# An antibody Fv against a tail assembly chaperone, edit by edit

We begin with an antibody Fv whose binding loops lie across the helices and loops of a tail assembly chaperone.

The target: MASFNVNAARAQRLEALGRGWSFELDGDTFELPTELSRTTAKALRRLDDDDVDGLLKLLLGAEQFARFEKHDVTMQDIGAILNAYGKETGLGLGEG

The starting design: VH: QVQLVQSGAEVKKPGASVKVSCKASGYTFFLYRINWVRQAPGQGLEWMGDIFFFVGVTQYDKKFQGRVTMTRDTSISTAYMELSRLRSDDTAVYYCAREGFLLGLIDNILVWGQGTTVTVSS VL: DIQMTQSPSFLSASVGDRVTITCRASQGISKSLAWYQQKPEKAPKRLIRAASNLDSGVPSRFSGSGSGTEFTLTISSLQPEDFATYYCQQYLRFTWTFGQGTKLEIK

Co-folded model of the target and the binder:
Amino acid sequence: MASFNVNAARAQRLEALGRGWSFELDGDTFELPTELSRTTAKALRRLDDDDVDGLLKLLLGAEQFARFEKHDVTMQDIGAILNAYGKETGLGLGEG
Amino acid sequence: QVQLVQSGAEVKKPGASVKVSCKASGYTFFLYRINWVRQAPGQGLEWMGDIFFFVGVTQYDKKFQGRVTMTRDTSISTAYMELSRLRSDDTAVYYCAREGFLLGLIDNILVWGQGTTVTVSS
Amino acid sequence: DIQMTQSPSFLSASVGDRVTITCRASQGISKSLAWYQQKPEKAPKRLIRAASNLDSGVPSRFSGSGSGTEFTLTISSLQPEDFATYYCQQYLRFTWTFGQGTKLEIK
Repeated sequence: MASFNVNAARAQRLEALGRGWSFELDGDTFELPTELSRTTAKALRRLDDDDVDGLLKLLLGAEQFARFEKHDVTMQDIGAILNAYGKETGLGLGEG
Repeated sequence: QVQLVQSGAEVKKPGASVKVSCKASGYTFFLYRINWVRQAPGQGLEWMGDIFFFVGVTQYDKKFQGRVTMTRDTSISTAYMELSRLRSDDTAVYYCAREGFLLGLIDNILVWGQGTTVTVSS
Repeated sequence: DIQMTQSPSFLSASVGDRVTITCRASQGISKSLAWYQQKPEKAPKRLIRAASNLDSGVPSRFSGSGSGTEFTLTISSLQPEDFATYYCQQYLRFTWTFGQGTKLEIK
């Protein structure tokens, strides 16, 4: 009986979706994850619904979030980014 | 607790338009989608489109493109669906349904409105 | 465009029976699949999300399985309140497509 190979499945998923989803803002480039660690997923589920900054920090990571904050970003810009991210990566963000 | 309350039943003539409202009450956050689904008598569920309440971005099923307009008013937590150039086969119950952002990444709660009956008859 | 096909369209069963409903997607949807129960003159109620995750308050006799293009809903021991119409629904990329429905009737 052959066992399920997690590393092979991971490789297939990364080949299909890539390692990250990228966007550009004012000539700067940012990357959002196409898969999440269990730790990050747990942190996301604990956010208050209105904690947009917390969401972005968890998805971008501290370094990228610090760069992101330097831009004059509107809530409409954030909404467009999140909408495109959700549509393009789908439900491949994992579910425990 | 989040509830979606829809506007009351409508009777329309062919060629008219109808605008159905869907008001969120209770604790709500703006990072969600409102989906519109209809069901003709004795028929299955038919998705019409959605609106991302946060910024008002819409997408429509191809079948309704050009006849449907989805909007929202953030000041009163209300979404709207307007269907124009009504035909008798638009007679249905119209539902709104709230879906959390990123399909359960933040919240996986799905809430349905009670439905709005729209009857189109000559 | 993703099409969803349910089987069977009608199912007649007795209280206590094990019933299975299947759903096929016209293209891969990974686990972006939900199951709904709808009773007459009521809004649909989601039972399962992500192919196999039960929603809060849903009895454990309901279970779902599958990935990719083929999915099943199983009711392990049918109860009187389970007679209803069941729909599968894909939600990939925030677009929704429902199957045509399966009417589960008392034998």

All structures and binding effects here come from computational prediction, not laboratory measurement. Numbering is sequential along each chain; binder residues carry VH or VL, and unlabelled residues are the target's.

VH Phe52, VH Phe54 and VH Val55 gather around Gly79, while VH Arg33 and VH Gln59 hydrogen-bond to Asn83 and Lys87, respectively. VH CDR3 covers hydrophobic residues including Leu55 and Leu82, VH CDR1 lies beside Asp49 and Asp50, and VL meets the target's C-terminal stretch.

## Round 1: VH F29Q and VH F52Q

We replace two rings with glutamine: VH Phe29 rests against Asp49 and Asp50, and VH Phe52 against Gly79 and Asn83. With these edits, the binder is predicted to bind less readily, so the parent sequence stays.

The variant cannot be placed reliably. Lost aromatic packing is plausible, but we cannot blame either edit alone.

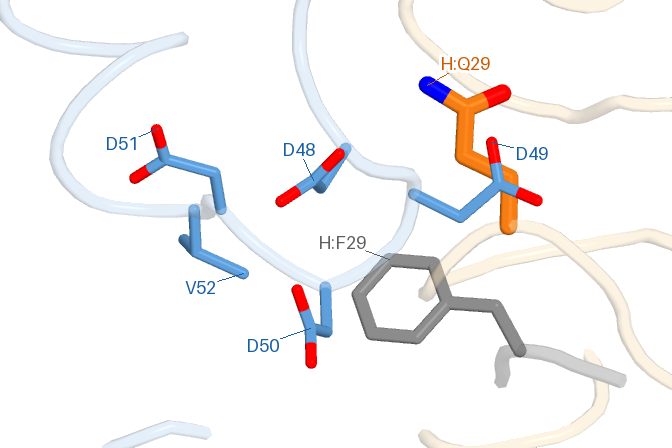
VH F29Q, overlaid on the parent pose near Asp49 and Asp50, with the old side chain gray, the new one orange and target residues blue. These views use one predicted model apiece and draw its polar contacts as dashes; the text goes by what most predictions agree on, which may be fewer bonds.

## Round 2: VL R49Y

VL Arg49, in the framework, has no consistent target contact. Following the edit, the target should be bound about as well as by the parent sequence, which we keep.

The tyrosine finds no lasting partner either, which may explain the tie despite some rearranged VH CDR1 contacts.

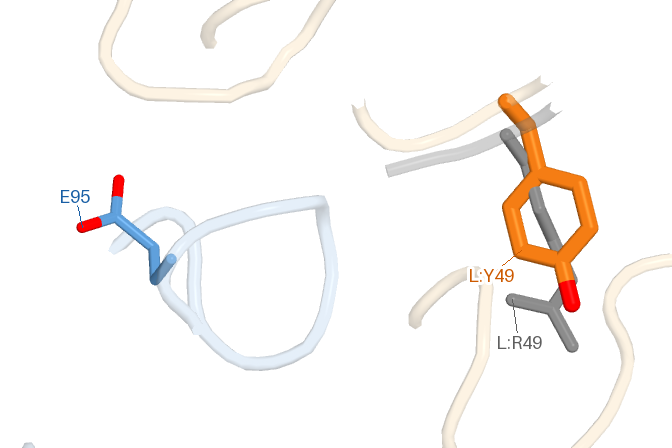
VL R49Y, shown with target Glu95.

## Round 3: VH F30T and VH L103F

VH Phe30 leans on Val52, while VH Leu103 has no regular partner. Upon these edits, the complex is predicted to form more readily, and both enter the parent sequence.

VH Thr30 makes a backbone hydrogen bond to Asp50, and VH Phe103 reaches Leu59, Tyr85, Leu91 and Gly92. Either could help: a small polar residue beside an acidic loop, or a larger ring on hydrophobic surface.

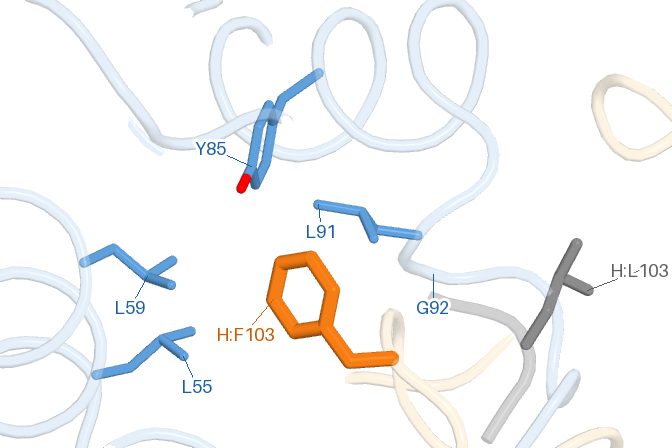
VH L103F among Leu59, Tyr85, Leu91 and Gly92, with the old binder overlaid on the new pose.

## Round 4: VH L31F

VH Leu31 grazes Asp50, Val52, Leu55 and Leu82. With phenylalanine, the binder is expected to bind less readily, and we drop the edit.

The ring engages all four, plus Asp49 and Asp51, but the pose shifts, and VH Phe29 and VH Thr30 lose their contacts with the acidic loop. The added bulk seems to displace its neighbours.

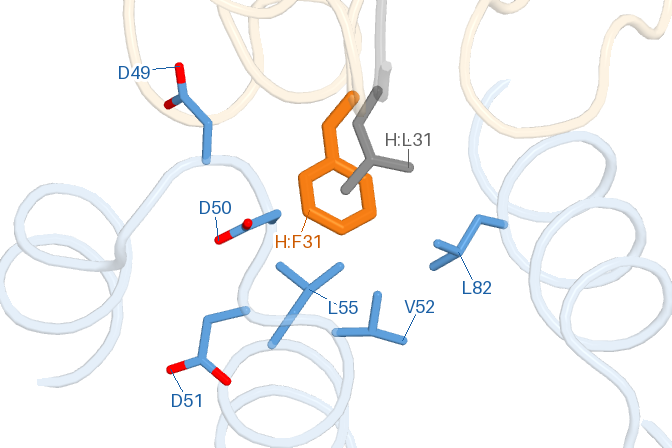
VH L31F beside Asp49, Asp50, Val52, Leu55 and Leu82.

## Round 5: VL R93G and VL F94Y

VL Arg93 lies against Lys87 and hydrogen-bonds to its backbone; VL Phe94 covers Gly86, Lys87 and Leu93. Following both edits, predicted binding is worse than for the parent sequence, so neither stays.

The glycine only brushes Leu93, and the tyrosine keeps Gly86 and Leu93. Both lose Lys87, as does VH Gln59, and releasing that lysine may be the cost.

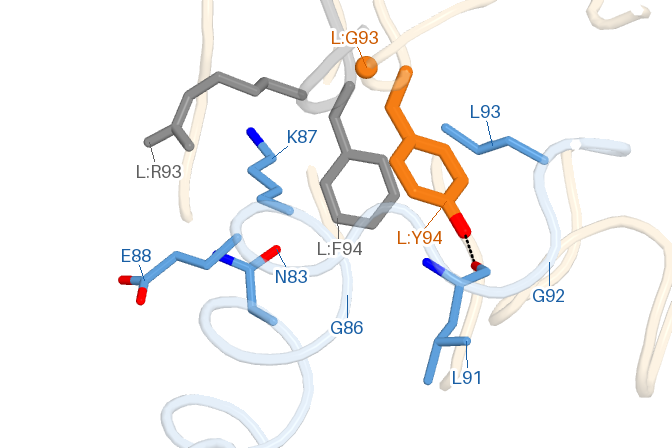
VL R93G and VL F94Y near Gly86, Lys87 and Leu93.

## Round 6: VH F29G

Now we remove the VH Phe29 ring, which sits against Asp49 and Asp50. Upon this edit, the modelled complex forms more readily, and we carry the glycine forward.

It hardly reaches either aspartate, but VH Tyr27 now meets Asp49 and VH Leu31 gains a backbone hydrogen bond to Desp50. Less bulk, or more flexibility, probably lets the loop settle.

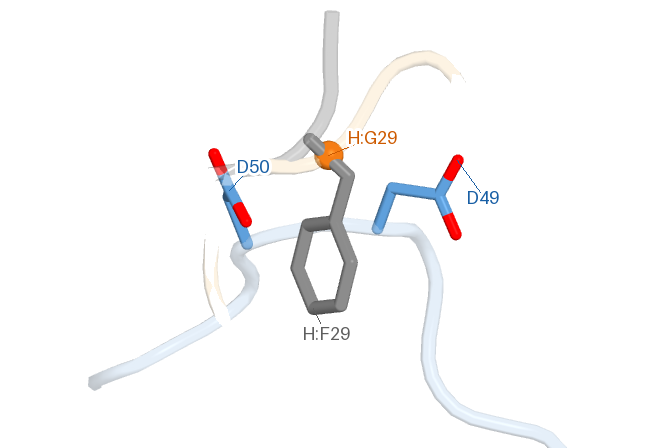
VH F29G beside Asp49 and Asp50.

## Round 7: VH T28S and VH F52M

VH Thr28 hydrogen-bonds to Asp49, and VH Phe52 covers Gly79 and Asn83. With both edited, the binder is predicted to bind far less readily, and we keep neither.

No dependable pose emerges. A helical glycine leaves a shallow surface that may suit a flat ring better than flexible methionine, though the serine could also contribute.

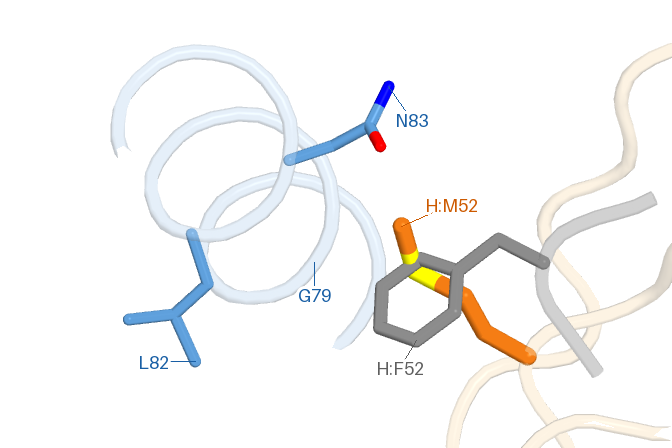
VH F52M, shown with Gly79, Leu82 and Asn83.

## Round 8: VH F103L

VH Phe103 currently touches Leu36, Leu44 and Leu91, sharing a backbone hydrogen bond with the last. Following its return to leucine, the target is expected to be bound about equally well. The parent sequence keeps phenylalanine.

The leucine rests on Leu93 instead. The ring seems dispensable, which points toward VH F30T in round 3, although the background has since changed.

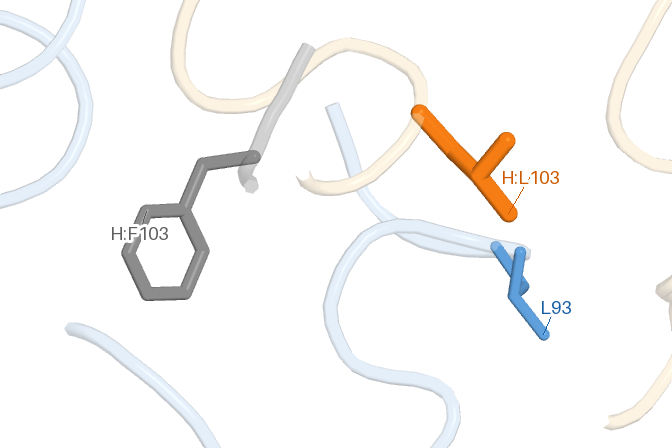
VH F103L near Leu93, with the old binder overlaid on the new pose.

## Round 9: VH V57I

VH Val57 only just reaches Asn83. Upon the edit to isoleucine, the complex is predicted to form more readily, and this becomes the parent sequence.

VH Ile57 fits against Ala80 and Asn83, while VH Leu105 picks up Leu91. One extra carbon apparently closes a gap against the helix.

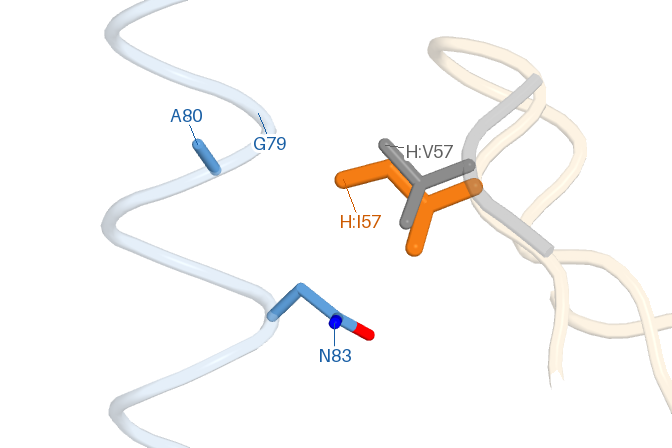
VH V57I beside Gly79, Ala80 and Asn83.

## Round 10: VL R93G

VL Arg93, lying along Lys87, now changes alone. With glycine, the modelled binder binds about as before, and the parent sequence stands.

Only faint contacts with Lys87 and Leu93 remain, so the arginine looks optional. Suspicion for round 5 shifts to VL F94Y, or to the combination.

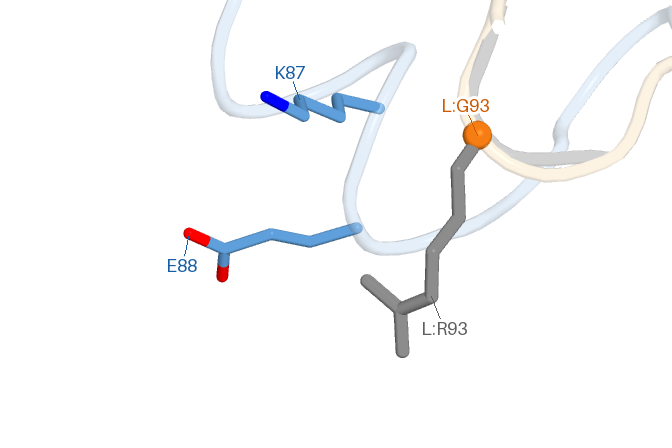
VL R93G near Lys87 and Glu88.

## Round 11: VL R49L

We return to VL Arg49, still without a stable target partner. Following this edit, predicted binding roughly matches that of the parent sequence, which we retain.

The leucine reaches Leu93, but VH Phe103 loses that same residue, so one contact may simply replace another.

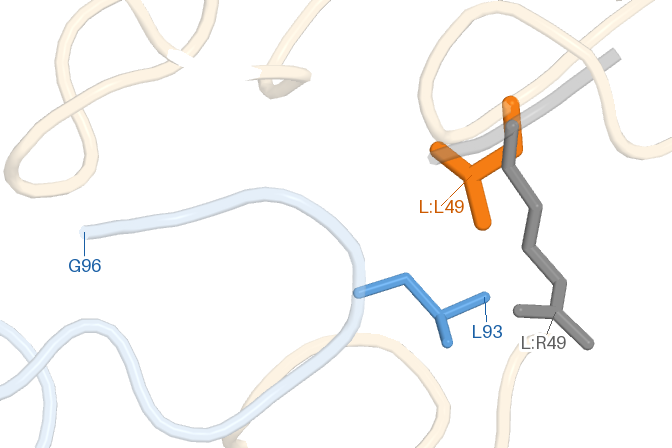
VL R49L, shown with Leu93 and Gly96.

## Round 12: VL N53Q

VL Asn53 makes no persistent target contact. Upon lengthening it to glutamine, the computed complex forms about as readily, and we leave the edit behind.

The longer amide skims Glu95 and Gly96, probably too lightly to matter.

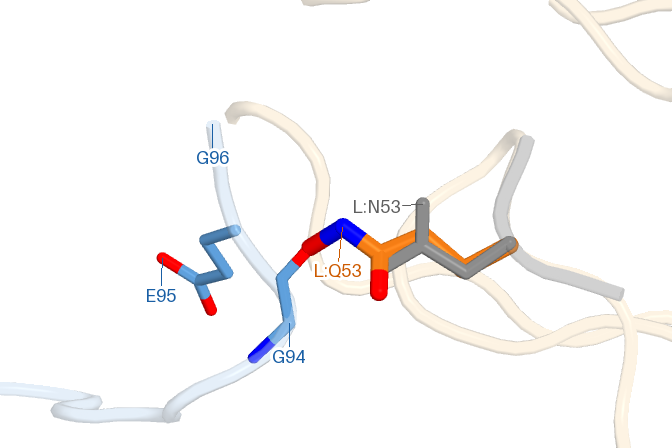
VL N53Q near Gly94, Glu95 and Gly96.

## Round 13: VH G104N

VH Gly104 hydrogen-bonds through its backbone to Arg45. With asparagine, the binder is expected to bind much as before, so glycine stays.

VH Asn104 instead lies against Gly92 and forms a backbone-to-backbone hydrogen bond with it. That looks like an even trade.

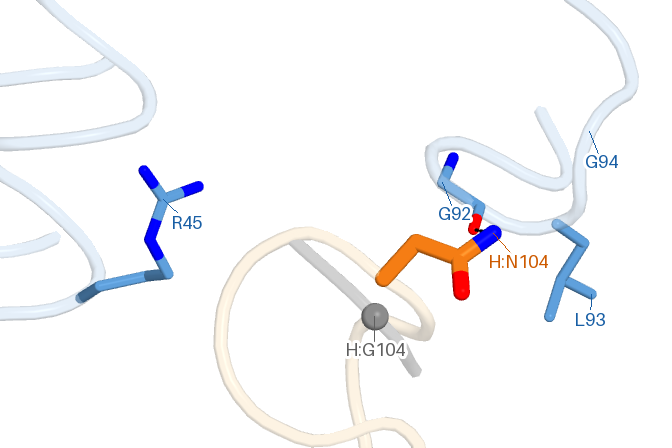
VH G104N, shown with Arg45, Gly92 and Leu93.

## Round 14: VH I57V and VH L102D

VH Ile57 contacts Ala80 and Asn83; VH Leu102 lightly touches Tyr85, Gly86, Leu91 and Gly92. Following these edits, the target is predicted to be bound far worse than by the parent sequence, and we discard both.

The valine gives up the packing from round 9. The aspartate hydrogen-bonds to the backbones of Gly92 and Gly94, but neighbouring VH residues lose Leu91 and Leu93. Placing a charge in these largely nonpolar surroundings probably adds to the loss.

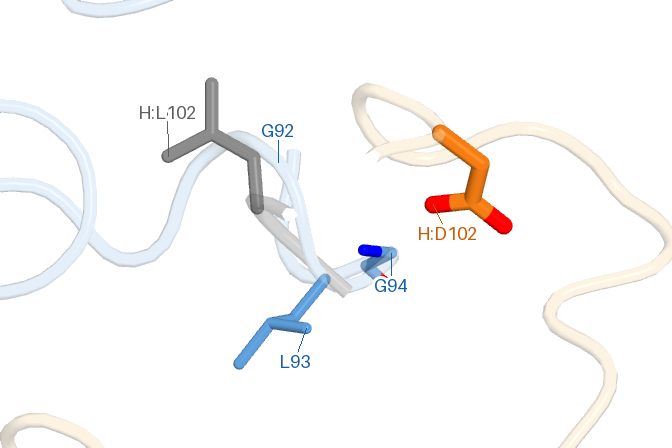
VH L102D near Gly92, Leu93 and Gly94, with the old binder overlaid on the new pose.

## Round 15: VL K31L

VL Lys31 makes glancing contact with Gly94. Upon the edit, the complex is predicted to form about as readily, and the parent sequence is unchanged.

The leucine has no consistent contact, suggesting that this peripheral position contributes little.

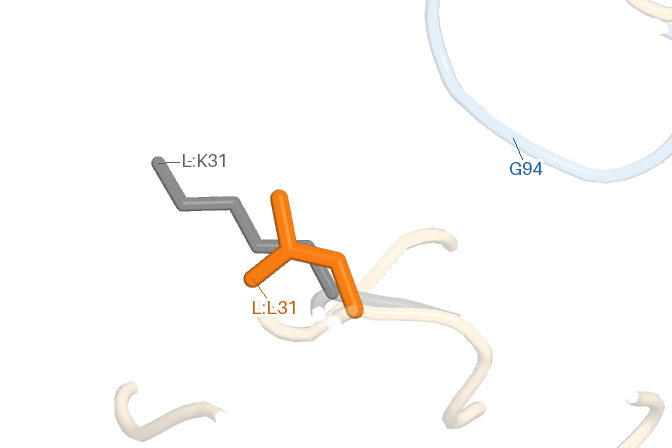
VL K31L, shown with Gly94.

## Round 16: VH Y27R and VH F52T

VH Tyr27 leans on Asp49, and VH Phe52 on Gly79 and Asn83. With these edits, the binder is predicted to bind far less readily, and neither is kept.

The arginine forms a salt bridge with Asp49, and the threonine hydrogen-bonds to Asn83. Yet the ring's packing on Gly79 is gone, as are the hydrogen bonds from VH Thr28 and VH Thr30 to the acidic loop. The new polar contacts apparently cannot compensate, though we cannot separate the edits.

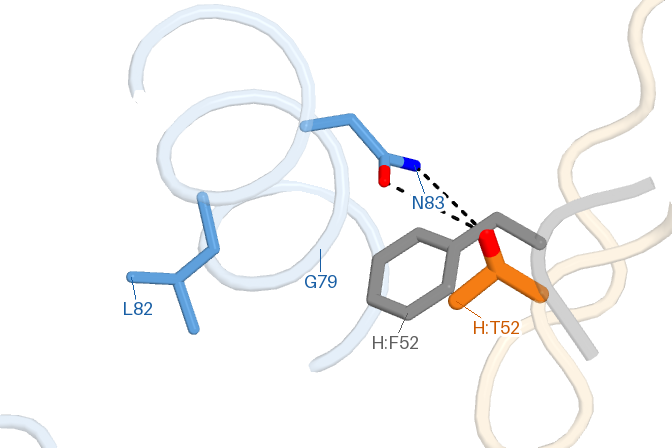
VH F52T beside Gly79, Leu82 and Asn83.

## What the predictions favor

The best design is that of round 9, carrying VH F29G, F30T, V57I and L103F. Its predicted binding is far better than the starting design's, and its interface is modelled with confidence.

Its sequence: VH: QVQLVQSGAEVKKPGASVKVSCKASGYTGTLYRINWVRQAPGQGLEWMGDIFFFVGITQYDKKFQGRVTMTRDTSISTAYMELSRLRSDDTAVYYCAREGFLFGLIDNILVWGQGTTVTVSS VL: DIQMTQSPSFLSASVGDRVTITCRASQGISKSLAWYQQKPEKAPKRLIRAASNLDSGVPSRFSGSGSGTEFTLTISSLQPEDFATYYCQQYLRFTWTFGQGTKLEIK

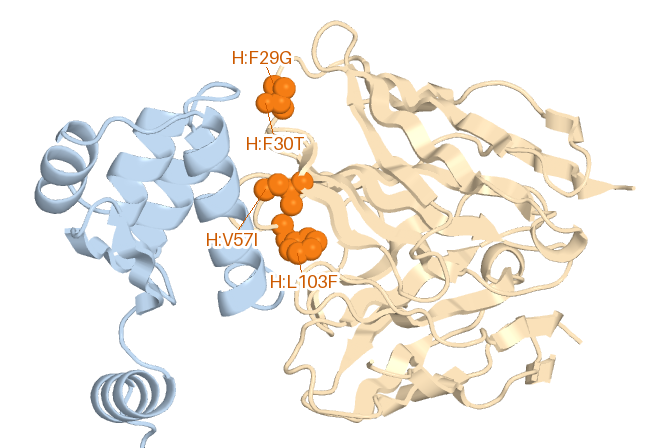
The whole final complex, with the target pale blue, the binder pale orange and side chains that differ from the start as orange spheres.

So what does this target want? Along the helix around Gly79, the predictions favor close hydrophobic packing, with isoleucine over valine at VH 57. They also appear to favor VH Phe52: every variant replacing it fares worse, although each carries a second edit. VH Arg33 and VH Gln59 supply hydrogen bonds alongside.

At Asp49 and Asp50, they favor small residues, VH Gly29 and probably VH Thr30, that let the loop hydrogen-bond. Near Leu91 and Leu93, they favor a hydrophobic VH CDR3, with phenylalanine or leucine at VH 103. VL Phe94 seems worth keeping against Gly86 and Lys87, whereas VL 31, 49, 53 and 93 tolerate the single edits tried.

They argue against a bulky ring at VH 31 and, less certainly, a negative charge at VH 102. In both variants, new contacts come at the expense of those the neighbouring residues already make.